# Editing a minibinder against an amino acid ABC transporter ATP-binding protein

The target is an amino acid ABC transporter ATP-binding protein from Pseudomonadota.

Target sequence: MKTGIEVRDLAASYGEGRKQVSVFTDLTFKIGLGEIAMVIGPSGAGKSTLLNAVAGMHPLDSGSVVLAVDHPNGGIQHTPDQGLKPRDRRRVGIAYQKPNLWSHLNVRENLLHPQRWLLGRPRREARERADALLEAMGVSEYANAPVTDLSGGQAQRVGILRSLALEPDVLLLDEVTASQDPQNAQLVFELLRDYVQRTQCTVLTISHDMGFVERIADQVLFLADGRLRNGGPPKSVFRGETDPEIAAFVQGENAA

Starting binder, 63 residues: GLIYLGEIRKGDNLYTALYDPDTGLQYVRTTDKDTNVTLKKRDTEFYTDIFMEAVKHLMITPQ

Predicted starting complex, target first:
Amino acid sequence: MKTGIEVRDLAASYGEGRKQVSVFTDLTFKIGLGEIAMVIGPSGAGKSTLLNAVAGMHPLDSGSVVLAVDHPNGGIQHTPDQGLKPRDRRRVGIAYQKPNLWSHLNVRENLLHPQRWLLGRPRREARERADALLEAMGVSEYANAPVTDLSGGQAQRVGILRSLALEPDVLLLDEVTASQDPQNAQLVFELLRDYVQRTQCTVLTISHDMGFVERIADQVLFLADGRLRNGGPPKSVFRGETDPEIAAFVQGENAA
Amino acid sequence: GLIYLGEIRKGDNLYTALYDPDTGLQYVRTTDKDTNVTLKKRDTEFYTDIFMEAVKHLMITPQ
């Protein structure tokens, strides 16, 4: 089995010295190449810290992360002593619930110009890709509008599109369907599934939306009490054919 | 005027990626620890790498 993300003995914390608070230690896991892994777990378990540590946005206390391990474009390693190199950051996409869009650029320009600046893509090709992405997410009518005209959900989708426009080999998503109704959440996961299938991009994502988890994930990971456990494929998790604690957590989220 | 695209700190220097929409040219503004400022076109490997890093950093920093 080819590997997309490999994490070994990962530890992360906040603060320094006697104020240091450990979030987790000794996390070890793999995500298959071209697969979508979903991290679930109780609030405050450290899911966003894990995602940011994997992304190279949060310092590692120990361990190692290899992104895009068996990807045709080669693997990207970072450790406590050696962060992501600048050229490797281009291959790592990150989208958060509230994206940081360029407010002095319109919606299309937020997707078009990064392709020009970071990939050197010809302007016509960059525009065609930007317009196709906007159509896929149902926001074509806003292409020439200021980003300040977007609802929170629309801005969230544009942020995902901006990351995808750069054709990442690894994509890290933090609650990117939190502001979406079911129809728009469906657009997000259809675009992600299509992209993953075409490119072998590996995705690590966080969501509290169990419908999203069930429909899109290839693998469910459960983070609780400083430990990460493999719940297996969604079918096993939602049928209760997995670790009893994971099954109980999912049952509790579904009853709510 | 020049449009702010992002920034990244490396050592004592703050590097700011900027864009001139009228000309299409890209720049890196360097501010040192003593607040001295220089402005360079994105036309060397060094300033190209800095520009790309600053732009990407803004894109992946939460709002």

All structures and binding effects here are computed predictions, not measurements.

## Round 1: Y4V + V55A

In the starting binder, our first reference, strand residue Y4 makes a backbone hydrogen bond to target H104, and helix residue V55 rests on target W102 and L118. The Y4V + V55A variant shows greatly reduced predicted binding. It has no reliably modelled placement, so contacts cannot explain the drop.

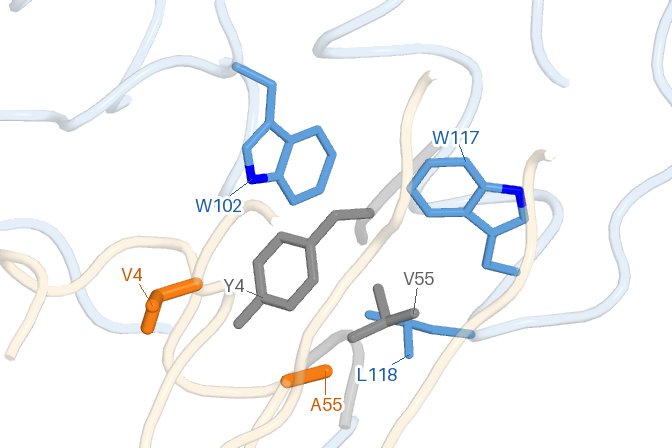
V55A and Y4V near target W102, W117 and L118, with old side chains gray, new ones orange and target residues blue. Here and below, any dashes link polar atoms that lie close in one sampled model; only those that persist from model to model count as bonds in the text.

## Round 2: M52I

M52, on the binder's helix, lies against target R90 and L118. Relative to the reference, M52I makes the design a better predicted binder, and it becomes the new reference. Isoleucine keeps both partners, and binder K56 now reaches target L118. A stiffer hydrophobic side chain may lose less freedom on binding.

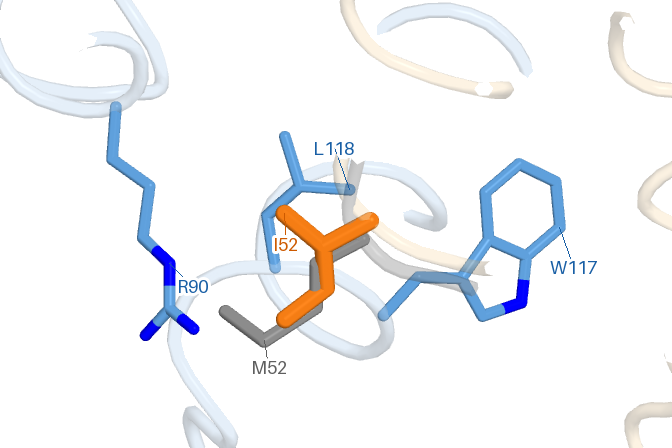
M52I beside target R90, W117 and L118.

## Round 3: R42K + L58T

Binder loop residue R42 hydrogen-bonds to the backbone of target W117, while helix residue L58 touches target N100 and W102. The pair is predicted to weaken binding sharply.

K42 keeps its bond, but T58 trades packing for a backbone hydrogen bond to target N100, and binder L5 stops packing against target W102. Reduced cover on that tryptophan is a plausible cause.

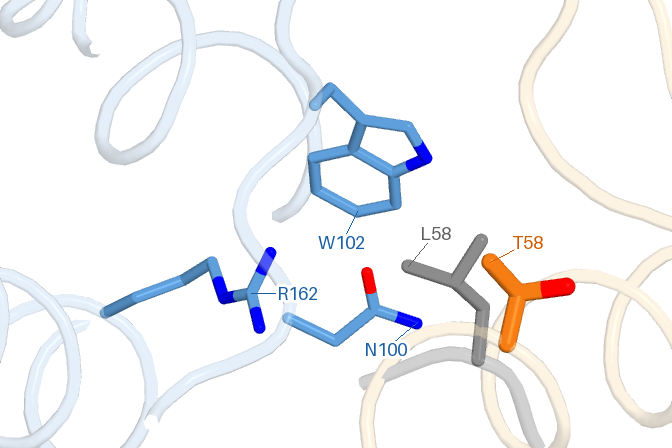
L58T with target N100, W102 and R162.

## Round 4: Y19W + L58F

Y19, on the binder's second strand, leans on target W117, and binder L58 meets target N100 and W102. Y19W + L58F brings a predicted affinity gain, and both edits are carried forward.

W19 spans target H113 and W117. F58 keeps leucine's partners, adds target L101 and makes a backbone hydrogen bond to target N100. The larger rings probably bury more surface, though their contributions cannot be separated.

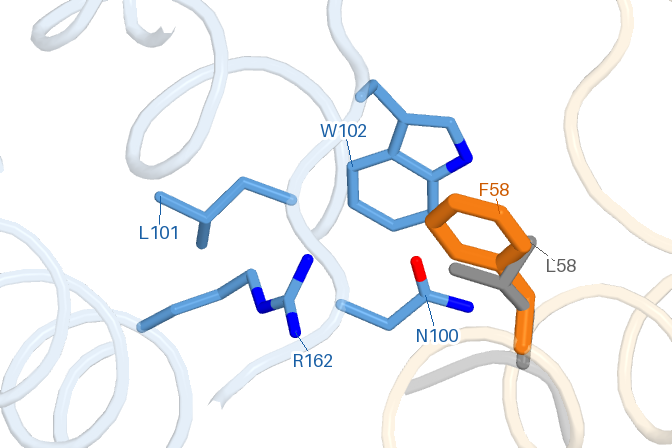
L58F among target N100, L101, W102 and R162.

## Round 5: Q26I + M59I

Q26, on the binder's third strand, starts out against target W117. Helix residue M59 sits among target W102, R162 and L166, with a backbone hydrogen bond to that arginine. The Q26I + M59I variant shows much weaker predicted binding. No dependable complex emerges, leaving the structural cause open.

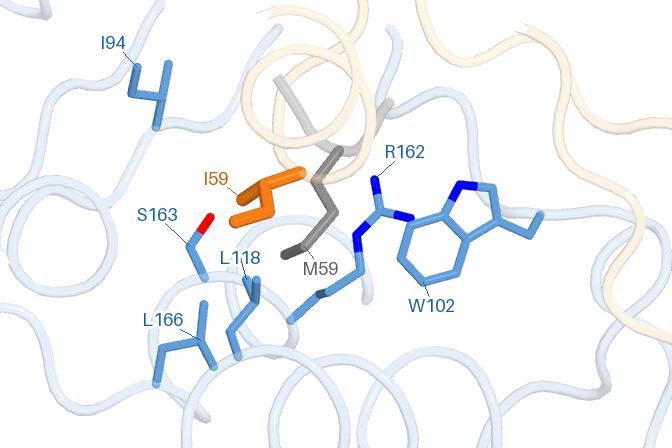
M59I near target W102, L118, R162 and L166.

## Round 6: L5Y

L5, on the binder's first strand, touches target W102 and W117, and its backbone hydrogen-bonds to the former. Relative to the reference, L5Y makes a poorer predicted binder.

Tyrosine retains these contacts and adds packing and a hydrogen bond with target H113, so the contacts do not explain the loss. Leucine's shape may simply suit the tryptophans better.

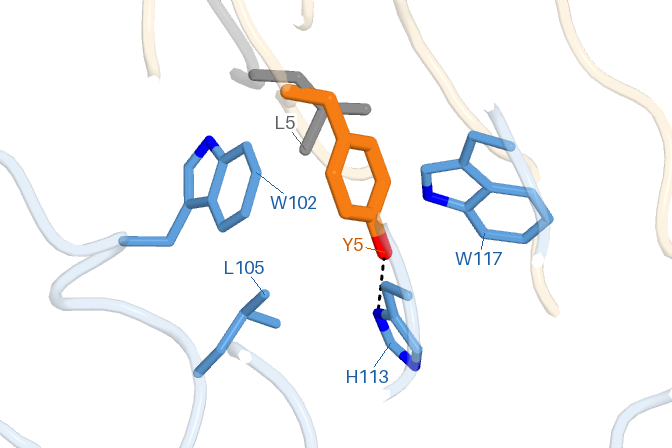
L5Y with target W102, H113 and W117.

## Round 7: K56Q + I60G

On the binder's helix, K56 lies along target R89 and hydrogen-bonds to the backbone of target V92, while I60 touches target M57 and I94. The predicted effect of K56Q + I60G is to strengthen binding, and this variant becomes the reference.

Q56 bonds to the backbone of target P86 and contacts target R89 and L118. G60 has a backbone hydrogen bond to target Y96, and binder H57 settles against target M57. Removing a positive charge beside an arginine may help, but neither edit is tested alone.

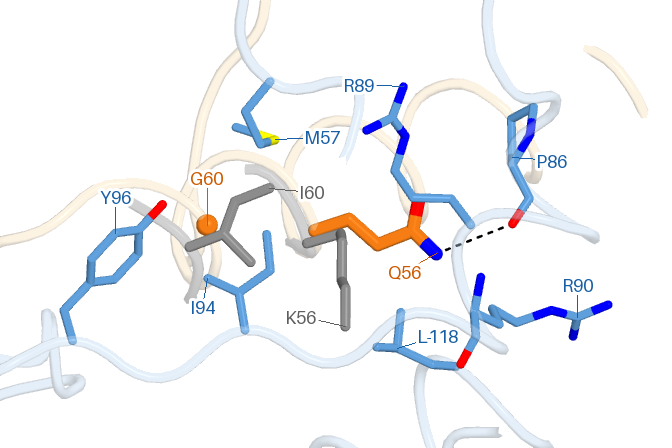
K56Q and I60G near target M57, P86, R89, Y96 and L118.

## Round 8: L5F + F58I

Binder L5 contacts target W102 and W117, and binder F58 covers target N100, L101 and W102. L5F + F58I gives a large predicted affinity loss.

F5 adds target L105, whereas I58 loses target L101 and the backbone bond to target N100. Poorer coverage of that loop, an awkward ring at position 5, or both could be responsible.

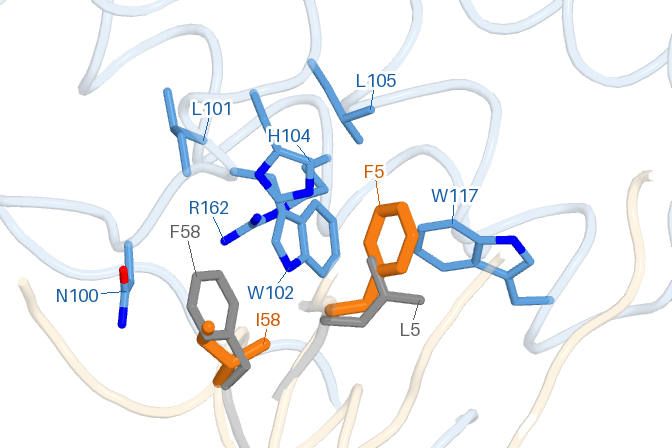
L5F and F58I with target N100, L101, W102, L105 and W117.

## Round 9: R42K + M59Q

Binder R42 bonds to the backbone of target W117, and binder M59 now nestles among target W102, L118, R162 and L166. The R42K + M59Q variant shows sharply reduced predicted binding.

Lysine preserves the bond, but Q59 loses both target leucines. A polar amide is probably a poor match for this largely hydrophobic pocket.

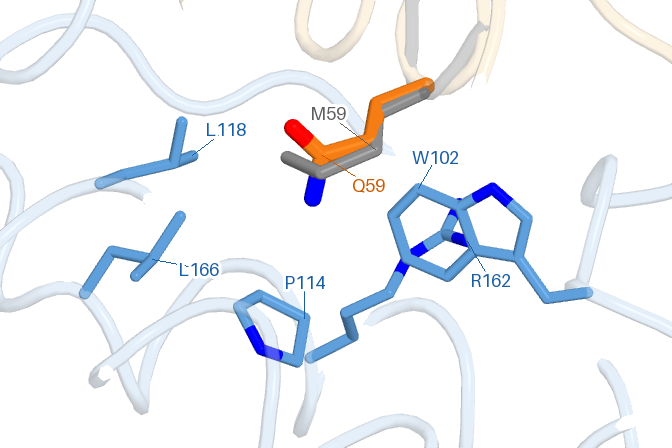
M59Q among target W102, L118, R162 and L166.

## Round 10: W19Y + M59F

Binder W19 covers target H113 and W117, while binder M59 occupies the pocket beside target W102. Compared with the reference, W19Y + M59F makes a far poorer predicted binder.

Y19 gives up target H113, F59 exchanges target L118 for P114, and binder Q56 loses its hold on target P86 and L118. A rigid ring may fit the pocket less well than methionine, although the smaller residue at 19 could also matter.

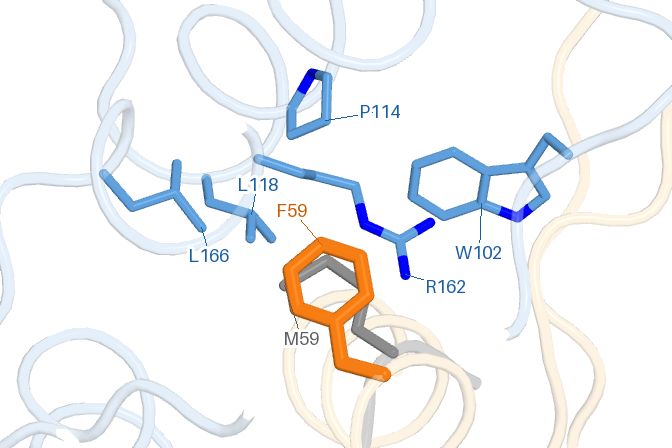
M59F near target W102, P114, L118, R162 and L166.

## Round 11: L5R + R42K

Binder L5 lies against target W102 and W117, and binder R42 bonds to the latter's backbone. These edits are predicted to weaken binding greatly.

R5 keeps its backbone bond to target W102 but no longer packs there, and K42 has no lasting contact with the target. Placing a charge in this hydrophobic spot is likely costly, as may be the lost bond.

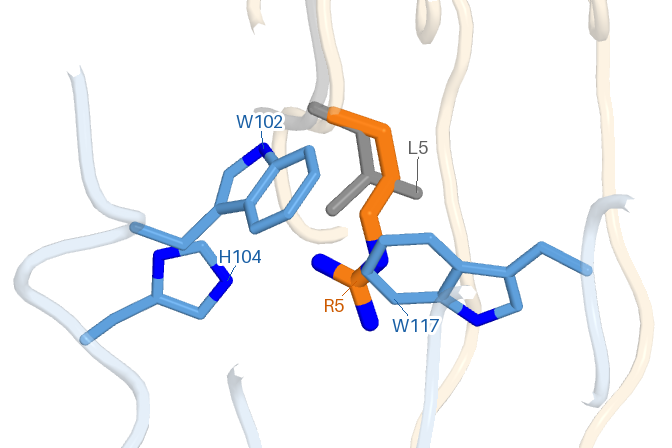
L5R beside target W102, H104 and W117.

## Round 12: D49V + F58Q

On the binder's helix, D49 touches target P86 and F58 lies across target N100 to W102. D49V + F58Q leads to a predicted affinity loss.

V49 still meets the proline, but Q58 retains only target W102. This suggests that the missing ring is the larger problem.

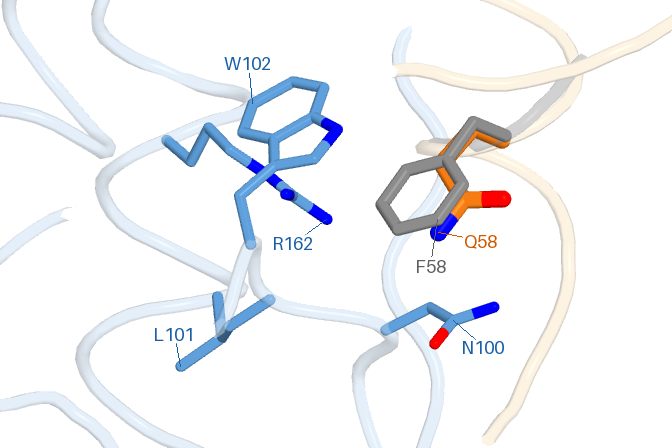
F58Q with target N100, L101, W102 and R162.

## Round 13: Q26I + H57V

Binder Q26 now only grazes target W117, while helix residue H57 rests on target M57. The Q26I + H57V variant shows reduced predicted binding.

I26 remains marginal, V57 hardly reaches the methionine, and binder Q56 loses target L118. Valine may be too short to maintain this edge of the interface.

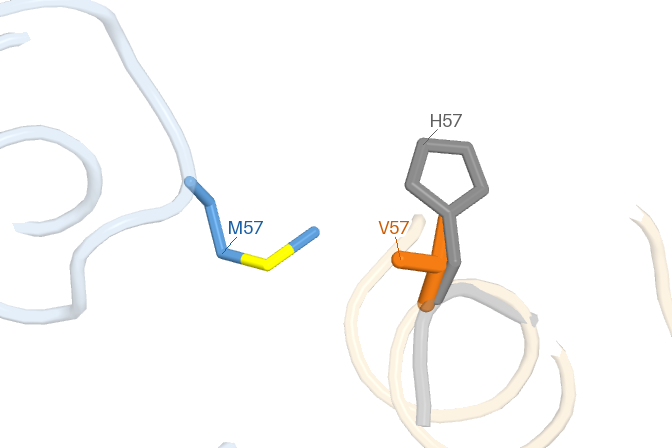
H57V next to target M57.

## Round 14: I3L

I3, on the binder's first strand, sits against target H104. I3L makes a roughly equivalent predicted binder, so the reference stays. Leucine touches the same histidine, suggesting that either branching pattern serves.

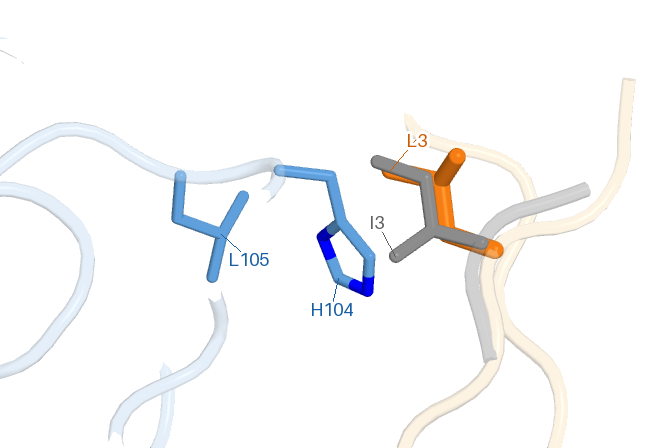
I3L beside target H104 and L105.

## Round 15: G60F

Binder G60, at the helix's end, makes a backbone hydrogen bond to target Y96. G60F is predicted to leave binding about as it is, and is not kept.

F60 preserves the bond and reaches target M57, V92 and I94, while binder H57 loses target M57. The gains and the loss may offset each other.

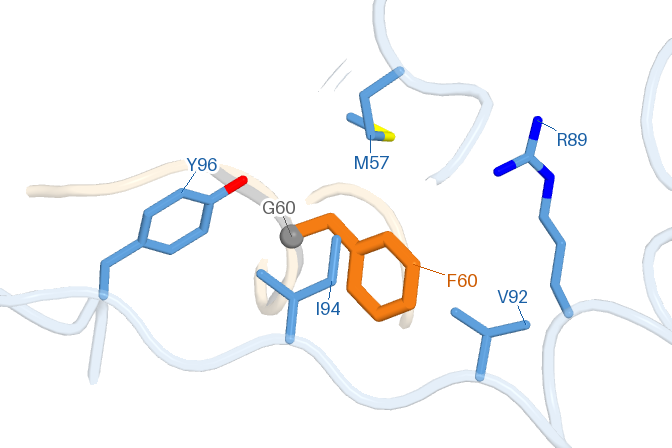
G60F with target M57, V92, I94 and Y96.

## Round 16: D49E + Q56I

Binder D49 touches target P86, while binder Q56 bonds to that proline's backbone and contacts target R89 and L118. D49E + Q56I comes out near parity in predicted affinity, and the reference is unchanged.

E49 keeps its contact. I56 loses the hydrogen bond but adds target R90, so extra packing may compensate.

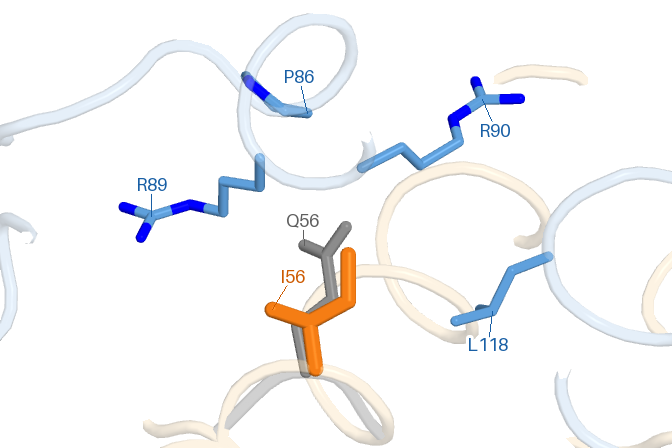
Q56I among target P86, R89, R90 and L118.

## Round 17: M59E + P62Q

Binder M59 fills its pocket, and P62, in the binder's tail, lies on target Y96. The M59E + P62Q variant shows far weaker predicted binding.

Q62 still meets the tyrosine, but E59 loses target L118 and L166, just as glutamine does. Even with target R162 nearby, burying a carboxylate here is probably unfavorable.

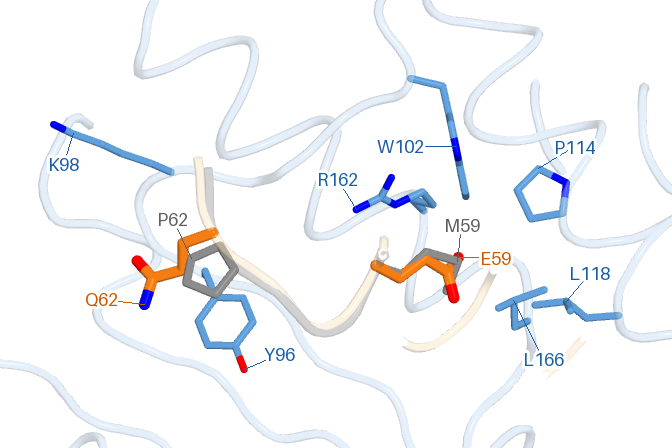
M59E and P62Q near target Y96, W102, L118, R162 and L166.

## The final design: Y19W + M52I + K56Q + L58F + I60G

The best design overall is the reference from round 7, which is predicted to bind far better than the start and has a confidently modelled interface.

Final sequence: GLIYLGEIRKGDNLYTALWDPDTGLQYVRTTDKDTNVTLKKRDTEFYTDIFIEAVQHFMGTPQ

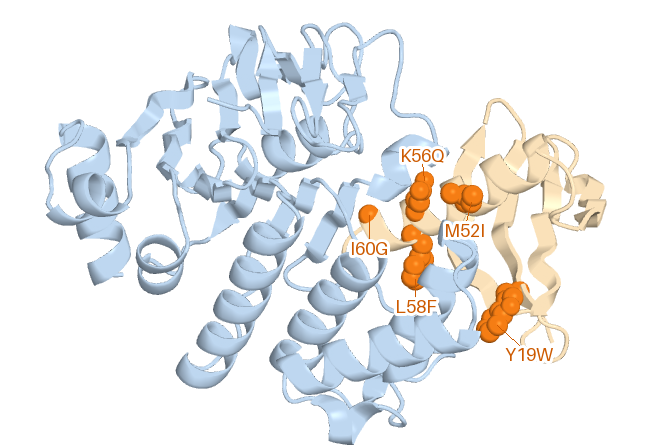
The final complex, with the target pale blue, the binder pale orange and side chains that differ from the start as orange spheres.

## What this target wants from a binder

The predictions favor well-fitted hydrophobic cover over target W102, W117 and L118. On the binder's strands, that means leucine at 5 and tryptophan at 19. On its helix, it means isoleucine at 52, phenylalanine at 58 and flexible, nonpolar methionine at 59, supported by F51 and V55.

Around that core, the favored binder has arginine at 42, an uncharged residue at 56 and histidine at 57, with backbone hydrogen bonds to target Y96, K98, N100 and W102. Binder position 3 accepts isoleucine or leucine, and 60 accepts glycine or phenylalanine.

The predictions argue against rings or a positive charge at binder position 5, smaller or polar residues at 58, and polar, branched or aromatic replacements at 59. Most of this evidence comes from paired edits, so the individual preferences are best established at 5 and 52.